# Mutating a nanobody against PilZ

The target is the bacterial pilus assembly protein PilZ.

Target sequence: MEKRGKKRVLKRLSVRFGTQKPDHTAFTHDLSSTGIFLKTTTVFSPNTRLQIELTLPDDKVIHVRGIVMWAKRIPPAFNRVIQKHGMGIHLLDIPDEYKRLIERLHL

Starting nanobody, numbered sequentially along the chain: QVQLQESGGGLVQPGGSLRLSCAASGSIENIPYMGWYRQAPGKQREQVATIFRDGFIFYADSVKGRFTISRDNAKNTVYLQMNSLKPEDTAVYYCNAAKPPEYGSMETSWGQGTQVTVSS

Here is the predicted structure of the unmutated complex.
Amino acid sequence: MEKRGKKRVLKRLSVRFGTQKPDHTAFTHDLSSTGIFLKTTTVFSPNTRLQIELTLPDDKVIHVRGIVMWAKRIPPAFNRVIQKHGMGIHLLDIPDEYKRLIERLHL
Amino acid sequence: QVQLQESGGGLVQPGGSLRLSCAASGSIENIPYMGWYRQAPGKQREQVATIFRDGFIFYADSVKGRFTISRDNAKNTVYLQMNSLKPEDTAVYYCNAAKPPEYGSMETSWGQGTQVTVSS
């Protein structure tokens, strides 16, 4: 049984993303060891593959592929609460720099 | 909550084979993916293979062509067939699954792990 700290860490990092080119921008809401959530009104359907450029706190940019696992977009007609748009993304071939960031954020 | 139980680990000589199984139980409706990670002593956990609900499969480069992931959706079980095993494959292998939360990144569940040891 593996026991770790938090499952997800609230952390706002700058992201560029897209299906072929990373031509959209957003910020993360949170990070986990396997994925990120992007706060954005630019959402793609589940199973869409993305190219992602993630800017780490030390300004290093890492490149990672992801797959959209779920997406949330609230229609304007139901805009009575704070709108929470975005995509939960599962990351592939996670670079060591990302793993080290996740380890540090368990503090 | 999803509970995961791995089995099939063991000691094998280089060039040998093992088949790992991971059975999911609990709140298992519509799990979008299941997969395998591994962690060798002194190393960070790494992704090995993931199978998605729509049939897409990801393999890490280090195992491509040697390992095969498959899924029995009726049993909510994934399998990892590991052929041509090398000492570098020695690790604890963890099954994982995830479900979307109310908001944010996926909520991941992990199994207890099963030891695979490849040595002469």

All structures and binding effects described here, however plausible, are computed predictions rather than measurements.

## 1. G104M

G104M, in the binder's CDR3 loop, is predicted to be strongly deleterious. Binder Gly104 makes a backbone hydrogen bond to target Trp70, whereas the mutant has no reliable binding pose. Glycine fits tight spaces and unusual turns, so this loop may struggle to accommodate a long side chain. The starting nanobody remains the baseline.

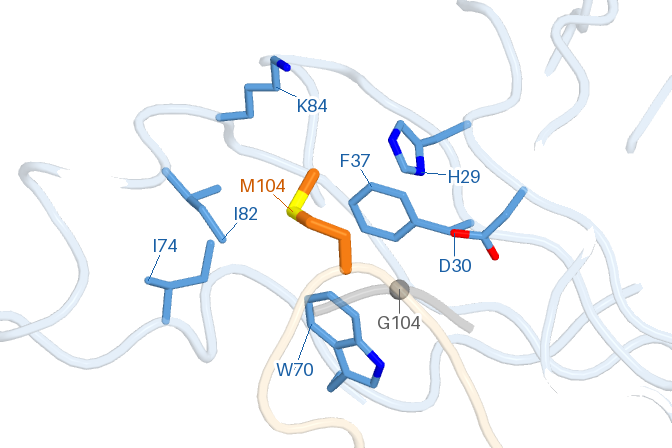
G104M near target Phe37, Trp70 and Lys84, with the old side chain in gray, the new one in orange and target residues in blue. Dashes in these pictures mark polar contacts in a single prediction; the description keeps to bonds found in a majority of the models.

## 2. F58L+E102Y

The F58L+E102Y mutant ranks far worse and is dropped. In the baseline, binder Phe58 in CDR2 rests against target Leu92 and Asp93, while binder Glu102 in CDR3 only grazes target Trp70 and Lys72. The mutant cannot be placed with confidence. Either losing a flat ring at 58 or adding a bulky one at 102 could be responsible.

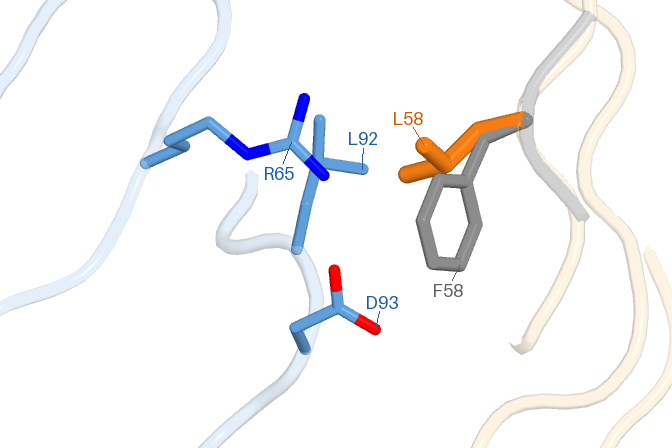
F58L, overlaid on the earlier pose, beside target Arg65, Leu92 and Asp93.

## 3. E107D

E107D is expected to enhance affinity and joins the baseline. Binder Glu107, in CDR3, forms a salt bridge with target Arg8. Aspartate keeps that bridge and also packs against target Lys7, although binder Tyr103 loses its backbone hydrogen bond to target Arg8. One methylene shorter, aspartate may hold the same charge against this basic stretch with less flexibility to give up.

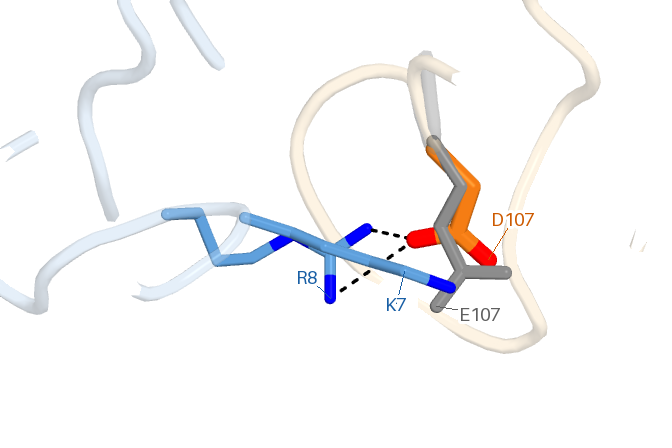
E107D with target Lys7 and Arg8.

## 4. P101E

P101E ranks far worse than the new baseline. Binder Pro101 sits against target Arg8 and Trp70, but glutamate finds no lasting partner. Elsewhere in CDR3, Tyr103 leaves target His29 and Phe37, and Asp107 loses its salt bridge to target Arg8. An acid near an arginine looks attractive, yet proline's rigid ring probably does more by shaping the loop.

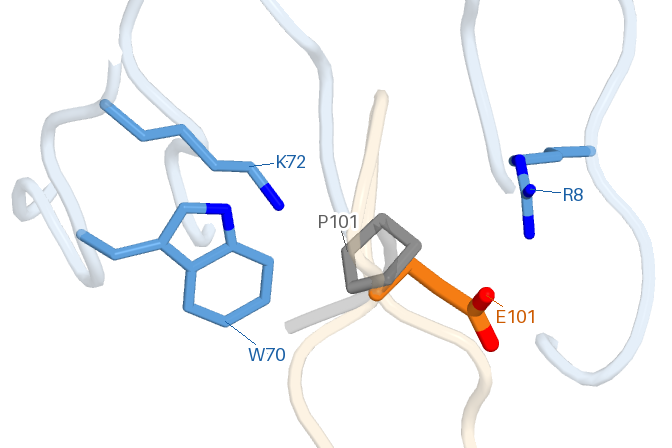
P101E with target Arg8, Trp70 and Lys72.

## 5. G104M

On the baseline carrying Asp107, G104M is expected to reduce affinity sharply. The backbone hydrogen bond from binder Gly104 to target Trp70 again gives way to an uncertain pose. Shortening the acid three residues away apparently does not help the loop accept methionine.

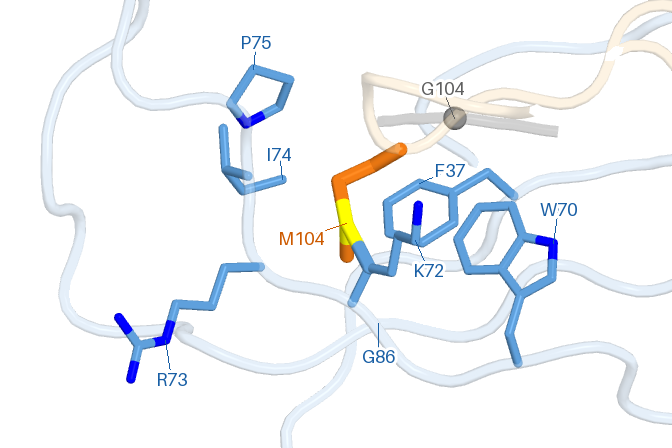
G104M among target Phe37, Trp70, Lys72 and Ile74.

## 6. Y33F+F52L

Together, Y33F+F52L are predicted to be deleterious, and neither is kept. Binder Tyr33, in CDR1, lies against target Met69 and His90 and hydrogen-bonds to the histidine. Phenylalanine preserves the packing but lacks the hydroxyl for that bond.

In CDR2, binder Phe52 covers target Ile67, Met69 and His90, while leucine reaches only Met69. A new hydrogen bond between binder Asp54 and target Asn47 does not appear to compensate. The penalty could come from either mutation or both.

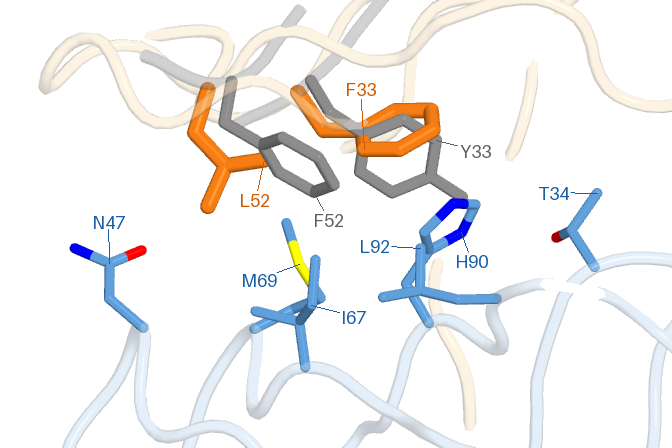
Y33F+F52L around target Ile67, Met69 and His90.

## 7. F56Y

F56Y is predicted to be neutral, so the baseline stays as it is. Either ring at this binder CDR2 position lies against target Arg49 and Ile67. The added hydroxyl picks up no new partner, which suggests that the shared aromatic ring does the work.

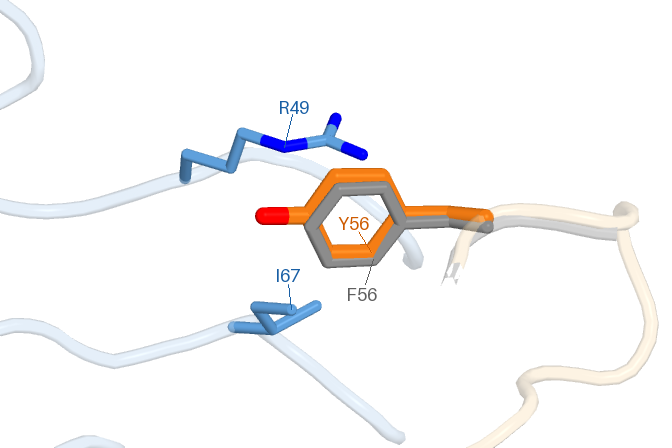
F56Y beside target Arg49 and Ile67.

## 8. F52L+Y103F+S105G

F52L+Y103F+S105G ranks far worse, with no dependable pose. In the baseline, binder Phe52 contacts target Ile67, Met69 and His90, and binder Tyr103 contacts target His29, Phe37 and Lys84. Binder Ser105 touches target Ile36 and hydrogen-bonds to target Arg8 and Asp30 through both backbone and side chain.

The mutant gives up a ring in CDR2 and two hydroxyls in CDR3, and glycine may also loosen the loop. Their separate costs are unknown.

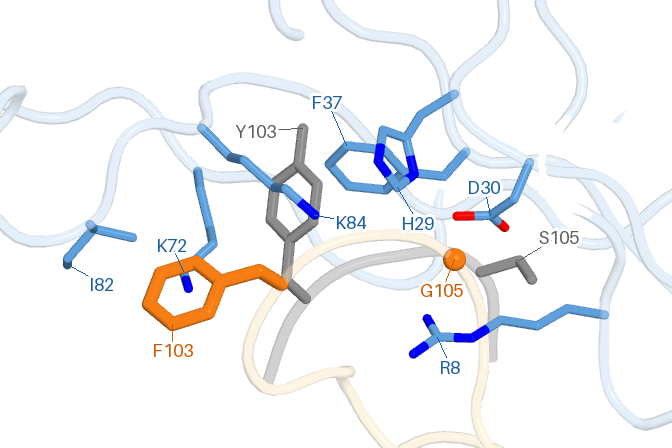
Y103F+S105G with target Arg8, His29, Asp30, Phe37 and Lys84.

## 9. P32S+N96R+M106L

The triple mutant P32S+N96R+M106L is expected to reduce affinity greatly. Beforehand, binder Pro32 in CDR1 brushes target Met69, binder Asn96 at the base of CDR3 brushes target Thr34, and binder Met106 packs against target Met69. The mutant's placement is too uncertain to read contacts from, and the sparse original ones do not explain so large a drop.

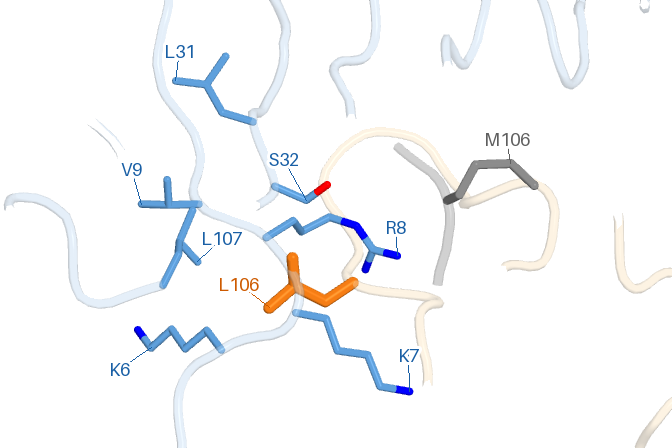
M106L, overlaid on the earlier pose, near target Lys7, Arg8, Leu31 and Ser32.

## 10. D54G+F56Y

D54G+F56Y is predicted to be beneficial, and both CDR2 mutations enter the baseline. Binder Asp54 packs against target Asn47, which glycine scarcely reaches. Binder Tyr56 retains the ring contacts with target Arg49 and Ile67.

Because F56Y alone is neutral on the same baseline, D54G probably drives the gain, by itself or with the tyrosine. The contacts do not show why. Glycine may ease the turn or spare a charge the cost of shedding water.

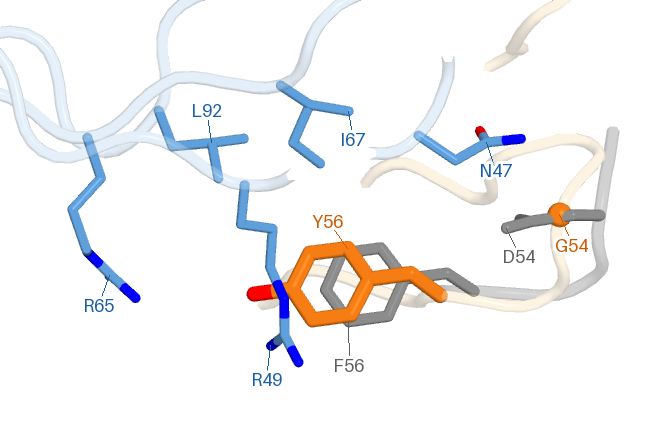
D54G+F56Y with target Asn47, Arg49 and Ile67.

## 11. P101E+G104M

Against the updated baseline, P101E+G104M ranks far worse. Binder Met104 packs against target Trp70 and Lys72 in place of glycine's backbone bond. However, the binder proline's contacts with target Arg8 and Trp70 become faint glutamate contacts with target Pro46, Met69 and Trp70.

The rest of CDR3 seems to rearrange. Binder Ser105 gains a backbone bond to target Trp70 and binder Met106 reaches target Gly88, while binder Pro100 leaves target Trp70 and binder Tyr103 leaves target His29 and Phe37.

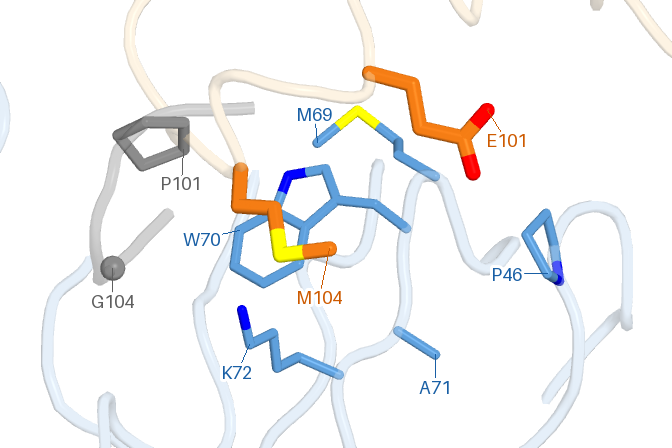
P101E+G104M near target Pro46, Met69, Trp70 and Lys72, with the old binder overlaid on the new pose.

## 12. P101E+G104M+T108H

P101E+G104M+T108H is predicted to be highly deleterious. Besides altering the binder's Pro101 and Gly104, both in contact with target Trp70, it replaces binder Thr108, which rests on target Thr34, with a larger histidine. No trustworthy pose emerges, so the histidine's own effect is unclear, beyond failing to rescue the pair.

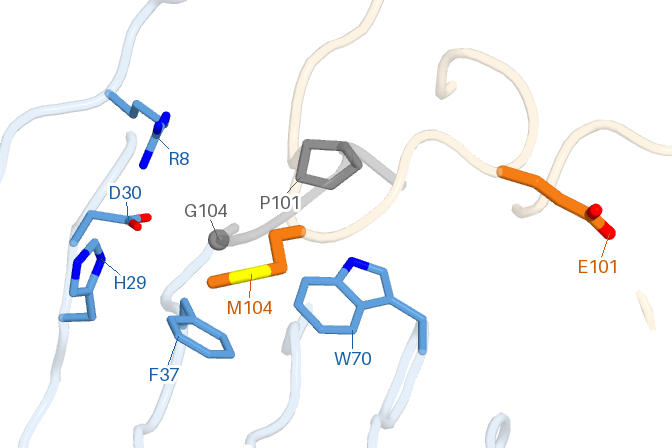
P101E+G104M with target Arg8, Phe37 and Trp70.

## 13. Y33S+P101E

Y33S+P101E is expected to reduce affinity and is set aside. Binder Ser33 keeps a hydrogen bond to target His90 but loses tyrosine's packing against that residue and target Met69. Binder Pro32 now meets target Met69, and binder Met106 meets target His90.

This time binder Glu101 retains proline's contacts with target Arg8 and Trp70. Even so, that arginine loses its hydrogen bond to binder Ser105 and its salt bridge to binder Asp107, and binder Gln47 loses its bond to target His90. These polar losses may outweigh the new packing.

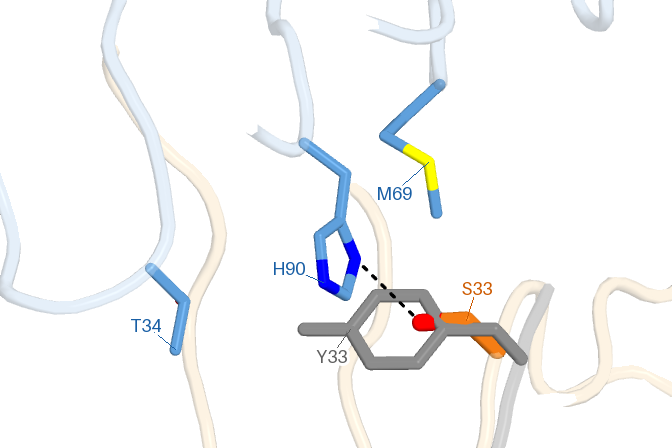
Y33S beside target Thr34, Met69 and His90.

## 14. G104M

G104M alone ranks far worse than the current baseline. Once more, binder Gly104 has a backbone bond to target Trp70, and its replacement leaves the complex poorly defined. The CDR2 mutations adopted so far are not enough to accommodate methionine.

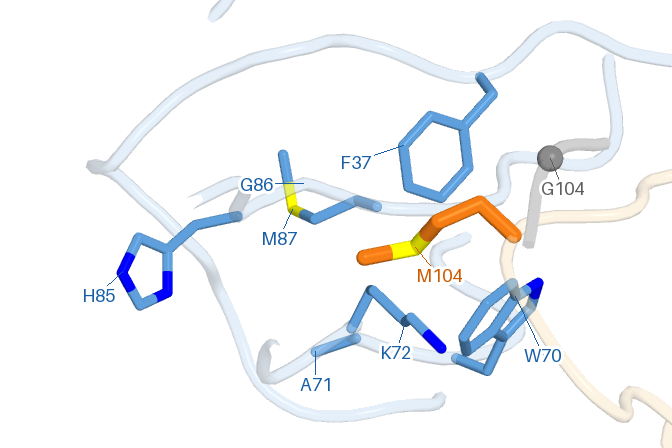
G104M, overlaid on the earlier pose, near target Phe37, Trp70 and Lys72.

## 15. Y33S+T50I+G104M

Y33S+T50I+G104M is expected to enhance affinity, and all three mutations are carried forward. Binder Met104 trades glycine's backbone bond for packing against target Trp70, Lys72 and Lys84. An indole ring and the hydrocarbon stems of lysines are suitable neighbors for methionine.

Around target His90, binder Ser33 keeps the hydrogen bond without tyrosine's packing, Ile50 in CDR2 makes a solid contact where threonine hardly touched, and framework Tyr37 gains a hydrogen bond. Binder Gln47 switches its bond from that histidine to the backbone of target Leu91. Binder Pro32 takes over from binder Phe52 on target Met69, and binder Pro100 leaves target Trp70.

Repacking around the histidine may seat the nanobody so that methionine fits. Neither Y33S nor T50I is tested alone, so the credit belongs to the combination.

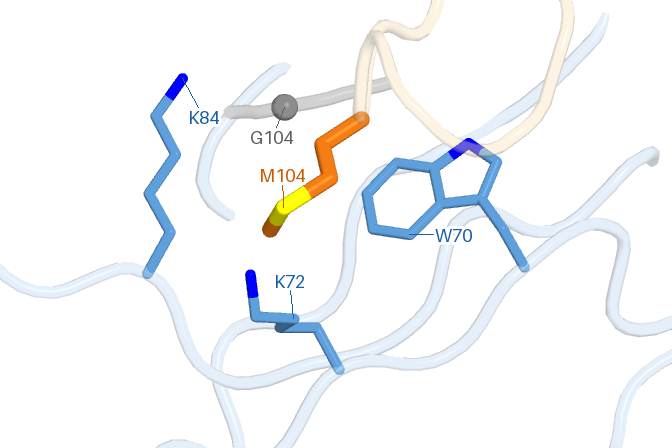
G104M with target Trp70, Lys72 and Lys84, the old binder overlaid on the new pose.

## 16. F52I

F52I is predicted to be severely deleterious. Binder Phe52 now spans target Ile67, His90 and Leu92, whereas isoleucine contacts target Ile67 and Met69. Binder Gly54 also loses the backbone hydrogen bond it makes to target Asn47 in this baseline, although binder Pro100 regains target Trp70. Hydrophobicity alone seems insufficient here, as a branched chain cannot reproduce the ring's reach and flat face.

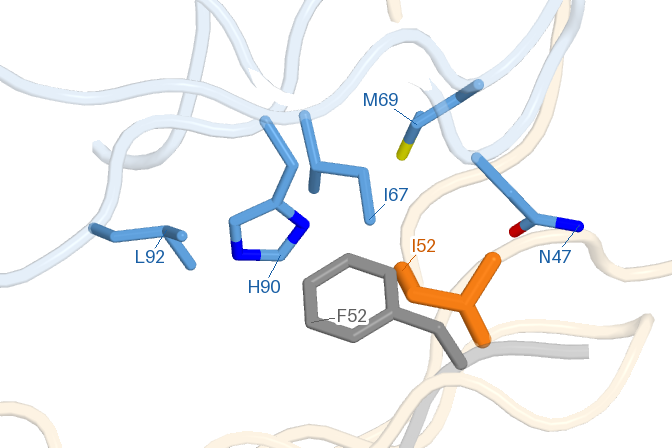
F52I among target Asn47, Ile67, Met69, His90 and Leu92.

## 17. Y56E+M106V+D107E

The Y56E+M106V+D107E mutant ranks far worse and is discarded. Binder Glu56 swaps ring packing against target Arg49 for a salt bridge and still touches target Ile67. Binder Met106 lies against target Gly35, Ile36, Phe37, Met69 and Gly88, but the shorter valine keeps only Gly35, along with a backbone bond to target Ser32. Binder Glu107 loses aspartate's salt bridge and merely skims target Arg8.

The pose also shifts, with binder Pro100 replacing Pro101 against target Trp70 and binder Met104 leaving target Lys72. The new salt bridge apparently cannot offset these losses, though no single mutation can be blamed.

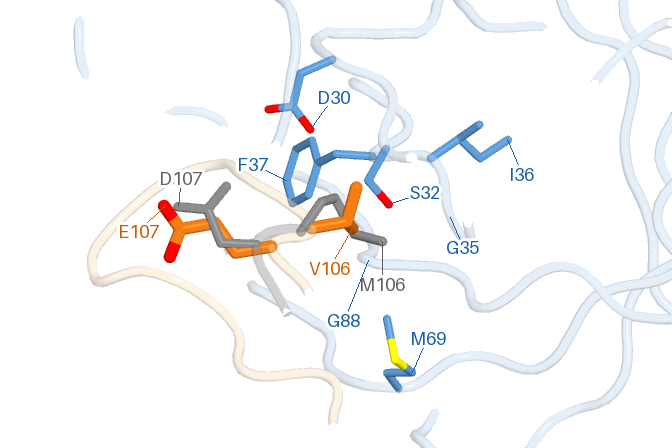
M106V+D107E with target Ser32, Gly35, Ile36, Phe37, Met69 and Gly88.

## The final design

The best design is mutant 15, which carries Y33S+T50I+D54G+F56Y+G104M+E107D relative to the starting nanobody. It ranks far better than the start, and its interface is predicted with confidence.

Final sequence: QVQLQESGGGLVQPGGSLRLSCAASGSIENIPSMGWYRQAPGKQREQVAIIFRGGYIFYADSVKGRFTISRDNAKNTVYLQMNSLKPEDTAVYYCNAAKPPEYMSMDTSWGQGTQVTVSS

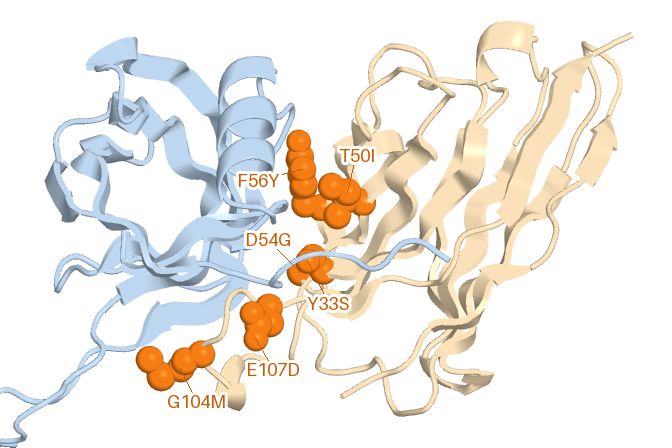
The whole final complex, with the target in pale blue, the binder in pale orange and side chains that differ from the start as orange spheres.

## What PilZ wants from a binder

The predictions favor aromatic rings at binder positions 52, 56 and 58, covering target Arg49, Ile67, His90, Leu92 and Asp93. The evidence is clearest for phenylalanine at 52. Either phenylalanine or tyrosine serves at 56, and glycine appears preferable to aspartate at 54.

Target His90 is best served by a mix of packing from binder Ile50 and hydrogen bonds from binder Ser33 and Tyr37. The nanobody's framework also contributes, though it is never varied: Tyr37 and Trp110 rest on target Thr34, while Gln44, Arg45 and Gln47 hydrogen-bond to the target's Leu91 to Glu103 stretch.

In CDR3, the predictions favor proline at 101 against target Trp70, a long nonpolar chain at 106 reaching target Phe37 and Met69, and a short acid at 107 paired with target Arg8. Methionine at binder position 104 is favored only alongside Y33S+T50I, and designs with glycine rank far better in every other setting tried.

The predictions argue against smaller aliphatic residues at binder position 52 and against glutamate at 101. Mutants that shorten binder Met106 also fare poorly, though always with other mutations present. A potential new charge pair appears to be a poor trade for established packing and loop shape.